Target, an aldehyde dehydrogenase from a Rhodospirillaceae bacterium: MSKEITRRAFVKSILDDRPENLAVVAGLGSPCWDTAAAGDDPKNMYVWGAMGGAAMIGYGVAQAQKDRRILVITGDGEMMMGMGAFSTIAWHPVPNLAILVLDNGRFGETGAQPTHTSGPANLGALAAASGIEKVRTISDPNETEGLKPFLFEEAGPVVAVAKIKYEKLKFVLPSSSGTFLKDRFRTEMLGIDGATLP

Starting minibinder, 83 residues: NKVQRIRAALQRLADEMPEEFAERAGNIIMAFLQRAEENPDDPFSEEQIERFKKALYKATGGEGEEMEALVDKTIEEIREAMS

Predicted starting complex, target first:
Amino acid sequence: MSKEITRRAFVKSILDDRPENLAVVAGLGSPCWDTAAAGDDPKNMYVWGAMGGAAMIGYGVAQAQKDRRILVITGDGEMMMGMGAFSTIAWHPVPNLAILVLDNGRFGETGAQPTHTSGPANLGALAAASGIEKVRTISDPNETEGLKPFLFEEAGPVVAVAKIKYEKLKFVLPSSSGTFLKDRFRTEMLGIDGATLP
Amino acid sequence: NKVQRIRAALQRLADEMPEEFAERAGNIIMAFLQRAEENPDDPFSEEQIERFKKALYKATGGEGEEMEALVDKTIEEIREAMS
């Protein structure tokens, strides 16, 4: 029997071990709900605008906040719609960016590790083909601990694809609105003098 | 306070809404909550509440009377929170 990564527990495990300097950009849909369910943190930014924007937003934050680690948590659908981000990021790399794609198996085989093809790593293969040098794909919950140094410490840009079990879960609203959350996020990242003009 | 009651109504909507509507409905819900937080003493006019209802119908509409009833219940809870 194959083991499958369960989405909400996986995100909680990653974020429970977040380093102090980590900021999270959570993409629309399941990533927002999973990130919110792991607990409120002023260094979480929840994207609820146009589909496909989370990776480029995280990239922009990484360029602006070079002393922090930026983790984008996005879904496979959103990442496919914004796939051009991989090429942009590869062309002008930043060392503090990690992208985690929660892939529910819609691109490839469900639940089983493929034996001899690039099929199960379709987004990973696309990231690599776009010029991202550091790409990992995991599908077993036991790989979660080994993924944490890649997400939190490895000089970026890094892309991790986690093949997750398809699950229907209730969504969890983030604690505040997007504009208010962006202002709180900027204040936390920059301090009052940097976030507002006197 | 009104904002907390509005958020509770929106959380109940989120708890009952099938995940497949989360992307479209989630943006609408978050924008509405943002508006309430920006104007906590008088979050919404009736016109704004009606616009929100129509947006939710559009995001979840055509899916049957159960979704329409869920939206209607949420709108009534918001109206009650405003009074």

The site is built largely of target loops, one bearing Trp48 and another running through Phe171, Leu173, Pro174 and Ser175 to Ser177. Binder helix 1 meets the second loop, with Arg7 hydrogen-bonding to its backbone, while helix 2 touches both. All structures and binding outcomes here are computed predictions, not measurements. Each design is compared with the template, the best design so far.

Following p.Asn27Ser, the binder is predicted to bind about as tightly as the starting template. In helix 2, Asn27 packs against target Leu28 and Trp48, whereas the shorter serine keeps only Trp48. The Leu28 contact seems dispensable, and the template stands.

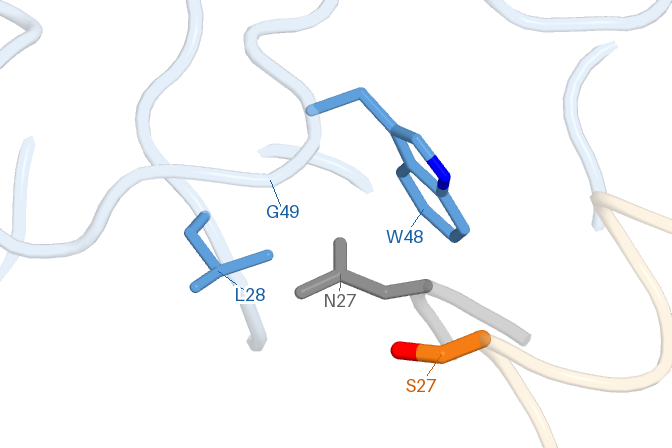
p.Asn27Ser near target Leu28 and Trp48, with the old side chain gray, the new one orange and target residues blue. Throughout, dashed lines are the polar contacts of just the one model drawn; the text follows the consensus of the predictions, so the two can differ.

The pair p.Gln34Leu/p.Glu37Leu is predicted to favor binding and enters the template. These helix 2 positions still meet target Trp48 and Ser176, respectively, though Glu37's hydrogen bond to the target Ser177 backbone disappears. Binder Gln11 gains hydrogen bonds to the backbone of target Phe171 and Leu173. Leucines may be easier to bury here than polar side chains, but neither can be credited alone.

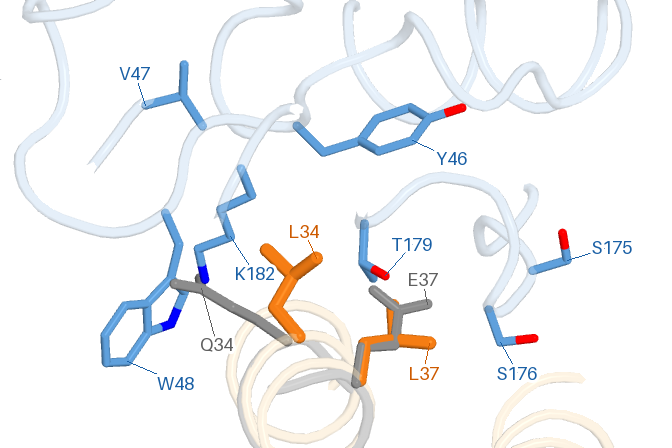
p.Gln34Leu/p.Glu37Leu near target Trp48 and Ser176, with the old binder laid onto the new pose.

Were the binder to take on p.Gln11Phe, the expected result would be a large loss of binding. The glutamine in helix 1 bonds to the backbone of target Phe171 and Leu173, and its replacement leaves no reliable pose. A phenyl ring cannot supply those bonds and may crowd the loop. Gln11 stays.

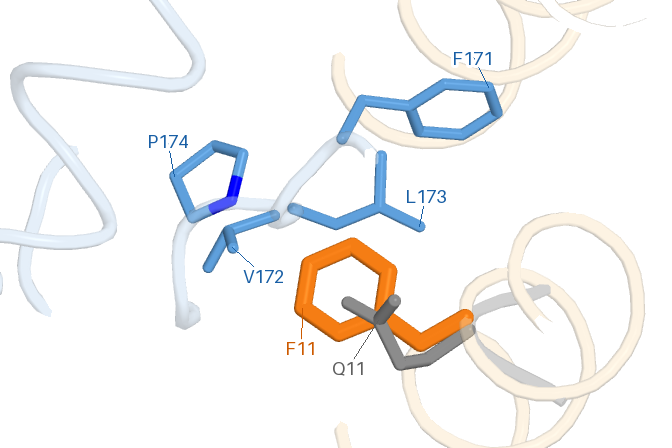
p.Gln11Phe beside target Phe171 and Leu173, with the variant laid onto the earlier design's pose.

With p.Gln4Phe/p.Leu34Tyr, predicted binding is weaker, and the pair is dropped. Gln4 in helix 1 only grazes target Ser176, while Leu34 rests on target Trp48. The aromatic variant cannot be placed with confidence. Excess bulk is a possible cause, at either position or both.

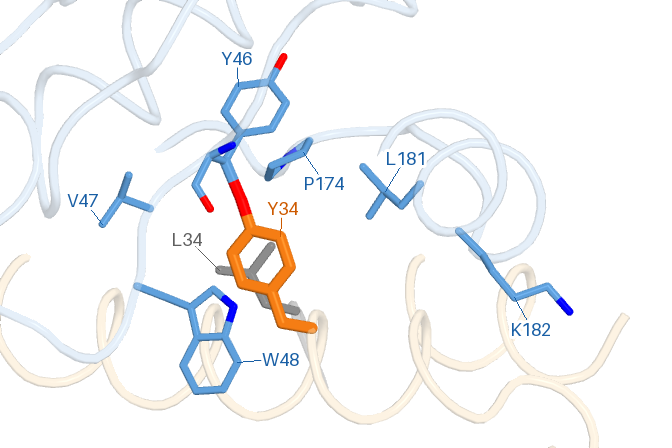
p.Leu34Tyr near target Tyr46, Trp48 and Pro174.

The mutation p.Ala14Leu is favorable for predicted binding and is carried forward. Alanine at this helix 1 position touches target Phe171, and leucine reaches target Leu173 as well, plausibly filling a hydrophobic gap. The pose shifts: binder Gln4 bonds to the target Ser175 backbone and Asn27 packs on target Trp48, while binder Ile29 and Ala31 lose their packing on Phe171 and Trp48, respectively.

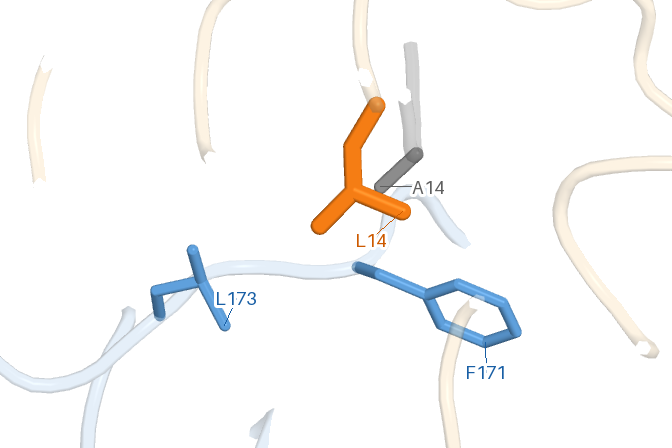
p.Ala14Leu beside target Phe171 and Leu173.

Introducing p.Gly26Ala is expected to improve binding, and the template adopts it. Glycine in helix 2 scarcely reaches target Trp33 and Phe171, but the added methyl packs against both rings. Binder Gln11 and Glu23 also gain packing on target Leu173 and Phe171, respectively. Alanine probably fills a small hollow, and it favors a helix more than glycine does.

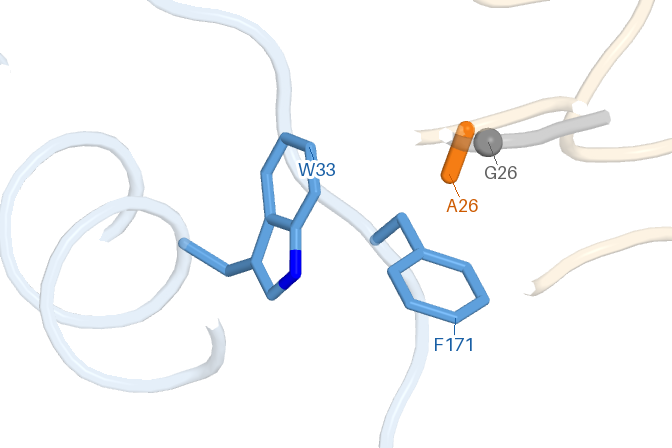
p.Gly26Ala beside target Trp33 and Phe171.

After p.Ala31Pro, the binder is predicted to bind more tightly, making this the new template. Alanine only brushes target Trp48, whereas proline packs against it. Proline usually strains a helix, but here in helix 2 the fit of its ring against the indole may outweigh that cost.

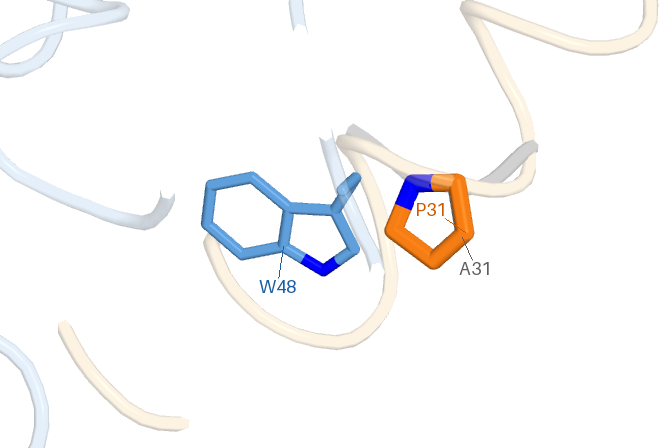
p.Ala31Pro beside target Trp48.

The mutation p.Leu34Val is strongly unfavorable for predicted binding and is discarded. Leucine lies against target Trp48, while valine holds no lasting target contact. The pose moves, costing binder Met30 its packing on target Cys32 and Tyr46, and Gln4 its bond to target Ser175, although binder Glu19 gains packing on target Lys168. Valine is probably too short, and its β-branch suits a helix less well.

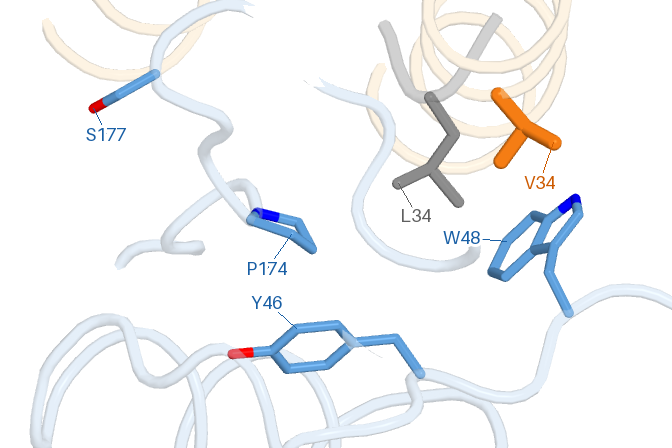
p.Leu34Val near target Tyr46, Trp48 and Pro174.

Were the present template to take on p.Asn27Ser, little change in binding would be expected. Packing on target Trp48 dwindles to a light touch, suggesting that this position adds little to the hold on the ring. Asn27 remains.

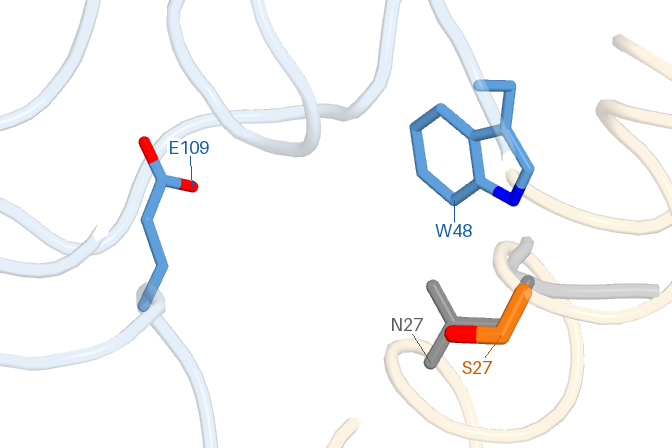
p.Asn27Ser near target Trp48 and Glu109.

Following p.Asp41Glu, predicted affinity stays about level, and the template is unchanged. Neither acid at this binder loop position makes steady contact with the target.

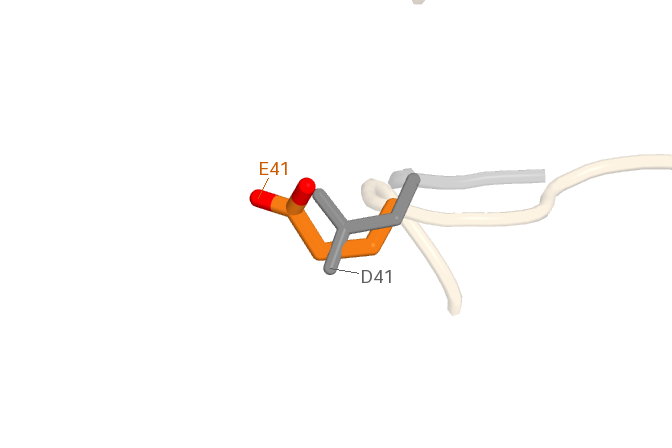
p.Asp41Glu, with no target residue close enough to draw.

The pair p.Gln4Leu/p.Ala22Tyr is predicted to be unfavorable and is not kept. Leucine forfeits Gln4's hydrogen bond to the target Ser175 backbone, while tyrosine in helix 2 packs on target Phe171, as alanine does. Binder Ala26 and Asn27 gain interactions with target Trp48, but Glu23 loses its packing on target Phe171 and Met30 on target Tyr46. The large ring may displace its neighbors, though this design cannot separate the two mutations.

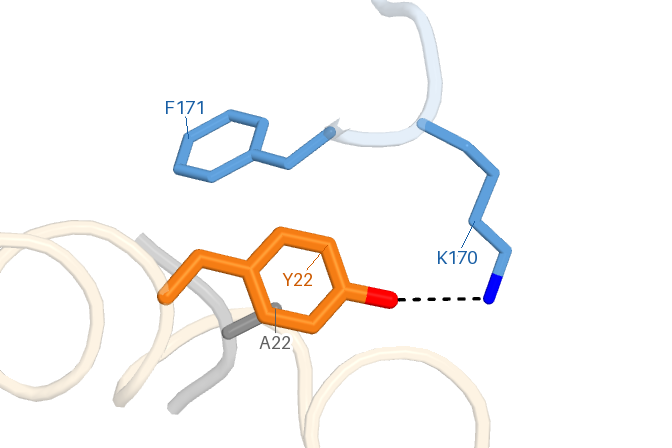
p.Ala22Tyr beside target Lys170 and Phe171.

Substituting p.Lys54Ala would leave predicted binding much the same. This helix 3 position has no stable target contact with either side chain, and the template retains lysine.

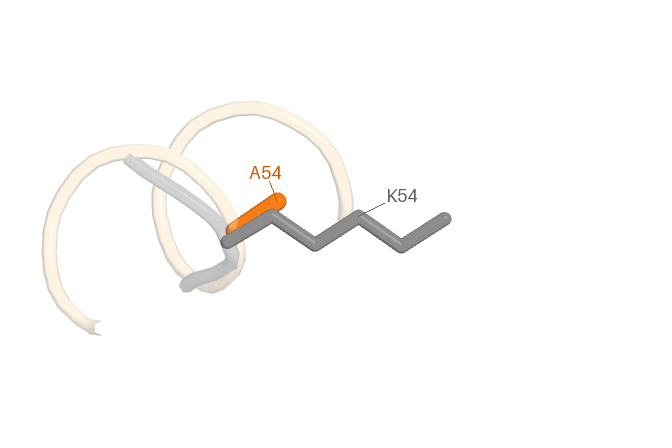
p.Lys54Ala, with no target residue within drawing range.

With p.Asn27Ser/p.Gln48Glu, the binder is expected to bind about as tightly as the template, which stands. Ser27 exchanges asparagine's packing on target Trp48 for a hydrogen bond made through its own backbone. Binder position 48, in helix 3, engages the target in neither form.

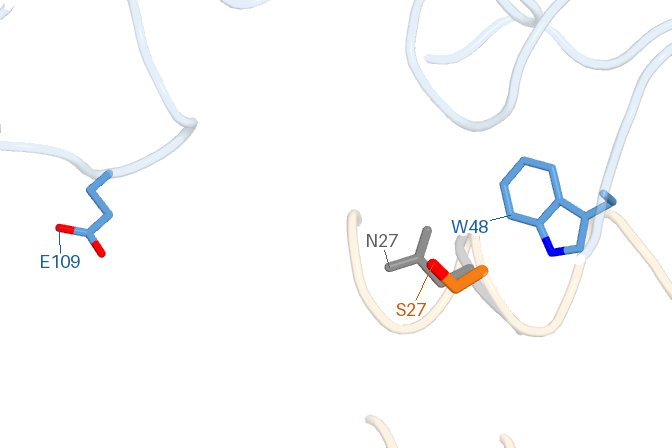
p.Asn27Ser alongside target Trp48 and Glu109.

The mutation p.Ala25Gly is neutral for predicted binding and is not adopted. Neither residue at this helix 2 position holds a target contact. Binder Leu14 gains packing on target Phe171 as Glu23 loses it, perhaps an even trade.

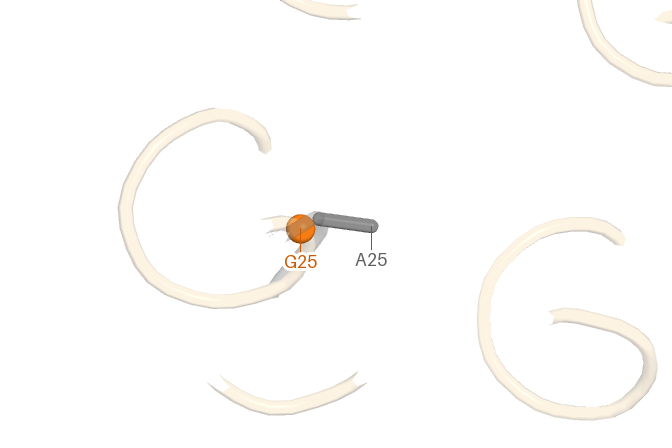
p.Ala25Gly, with no target residue near enough to show.

Making p.Glu38Gln would bring no appreciable change in predicted binding. The amide in helix 2 gives up a salt bridge to target Lys182, and binder Leu37 loses its packing on target Ser177. The ion pair may be worth little because water competes for both charges. Glu38 stays.

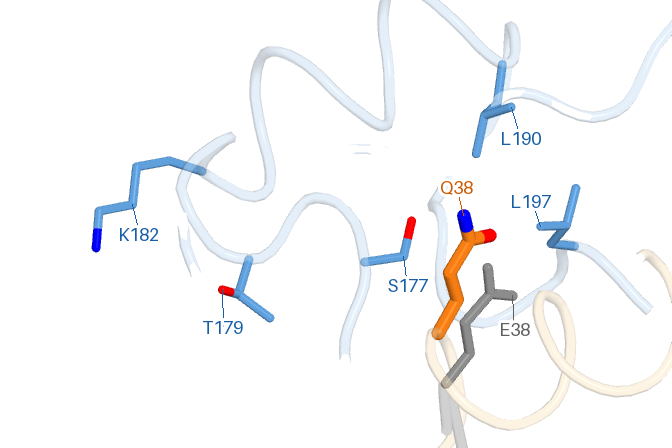
p.Glu38Gln near target Ser177, Thr179 and Lys182.

Following p.Gln4Leu/p.Ala69Arg, predicted binding is about equal to the template's, and the pair is set aside. Leu4 again loses the bond to target Ser175, position 69 in helix 4 makes no steady contact before or after, and binder Glu23 comes near the like-charged target Glu109. Since Leu4 is tolerated here, Tyr22 is the likelier cause of the earlier loss.

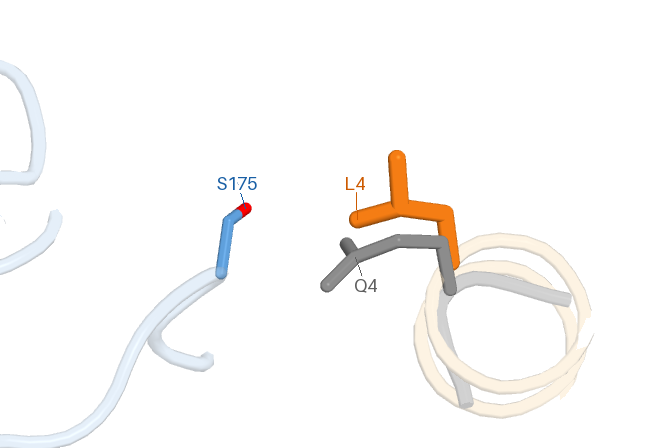
p.Gln4Leu beside target Ser175.

The best design carries p.Ala14Leu/p.Gly26Ala/p.Ala31Pro/p.Gln34Leu/p.Glu37Leu. It is predicted to bind far better than the starting binder, with a confidently modelled interface.

Final sequence: NKVQRIRAALQRLLDEMPEEFAERAANIIMPFLLRALENPDDPFSEEQIERFKKALYKATGGEGEEMEALVDKTIEEIREAMS

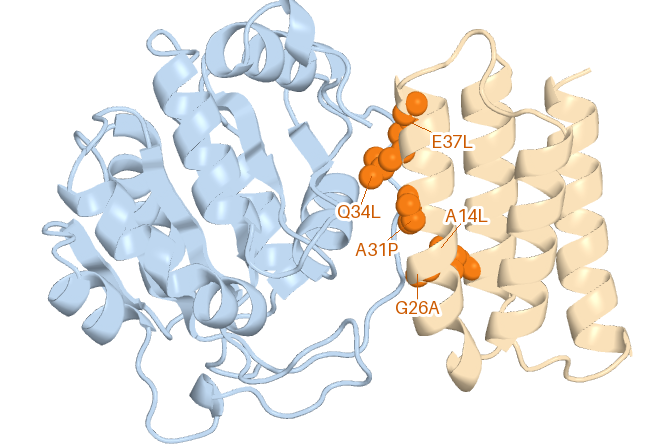
The final complex, with the target pale blue, the binder pale orange and side chains that differ from the start as orange spheres.

The predictions favor a binder that joins fitted nonpolar packing to hydrogen bonds with the target's loop backbone. On helix 1, Arg7 and Gln11 supply those bonds along target Phe171 to Pro174, and Leu14 covers target Leu173. On helix 2, a small Ala26 fits against target Trp33 and Phe171, while Met30, Pro31 and Leu34 gather around target Trp48. Binder Ile29, Leu33 and Leu37 line the target stretch from Leu173 to Ser177. Arg7, Ile29, Met30 and Leu33 are never varied, so their importance is inferred from contacts alone.

The predictions argue most strongly against phenylalanine at binder position 11 and valine at 34, and less certainly against aromatics at 4, 22 and 34, which are tried only in pairs. They are largely indifferent to serine at 27, to losing the polar contacts of Gln4 or Glu38, and to the mutations tried away from the interface.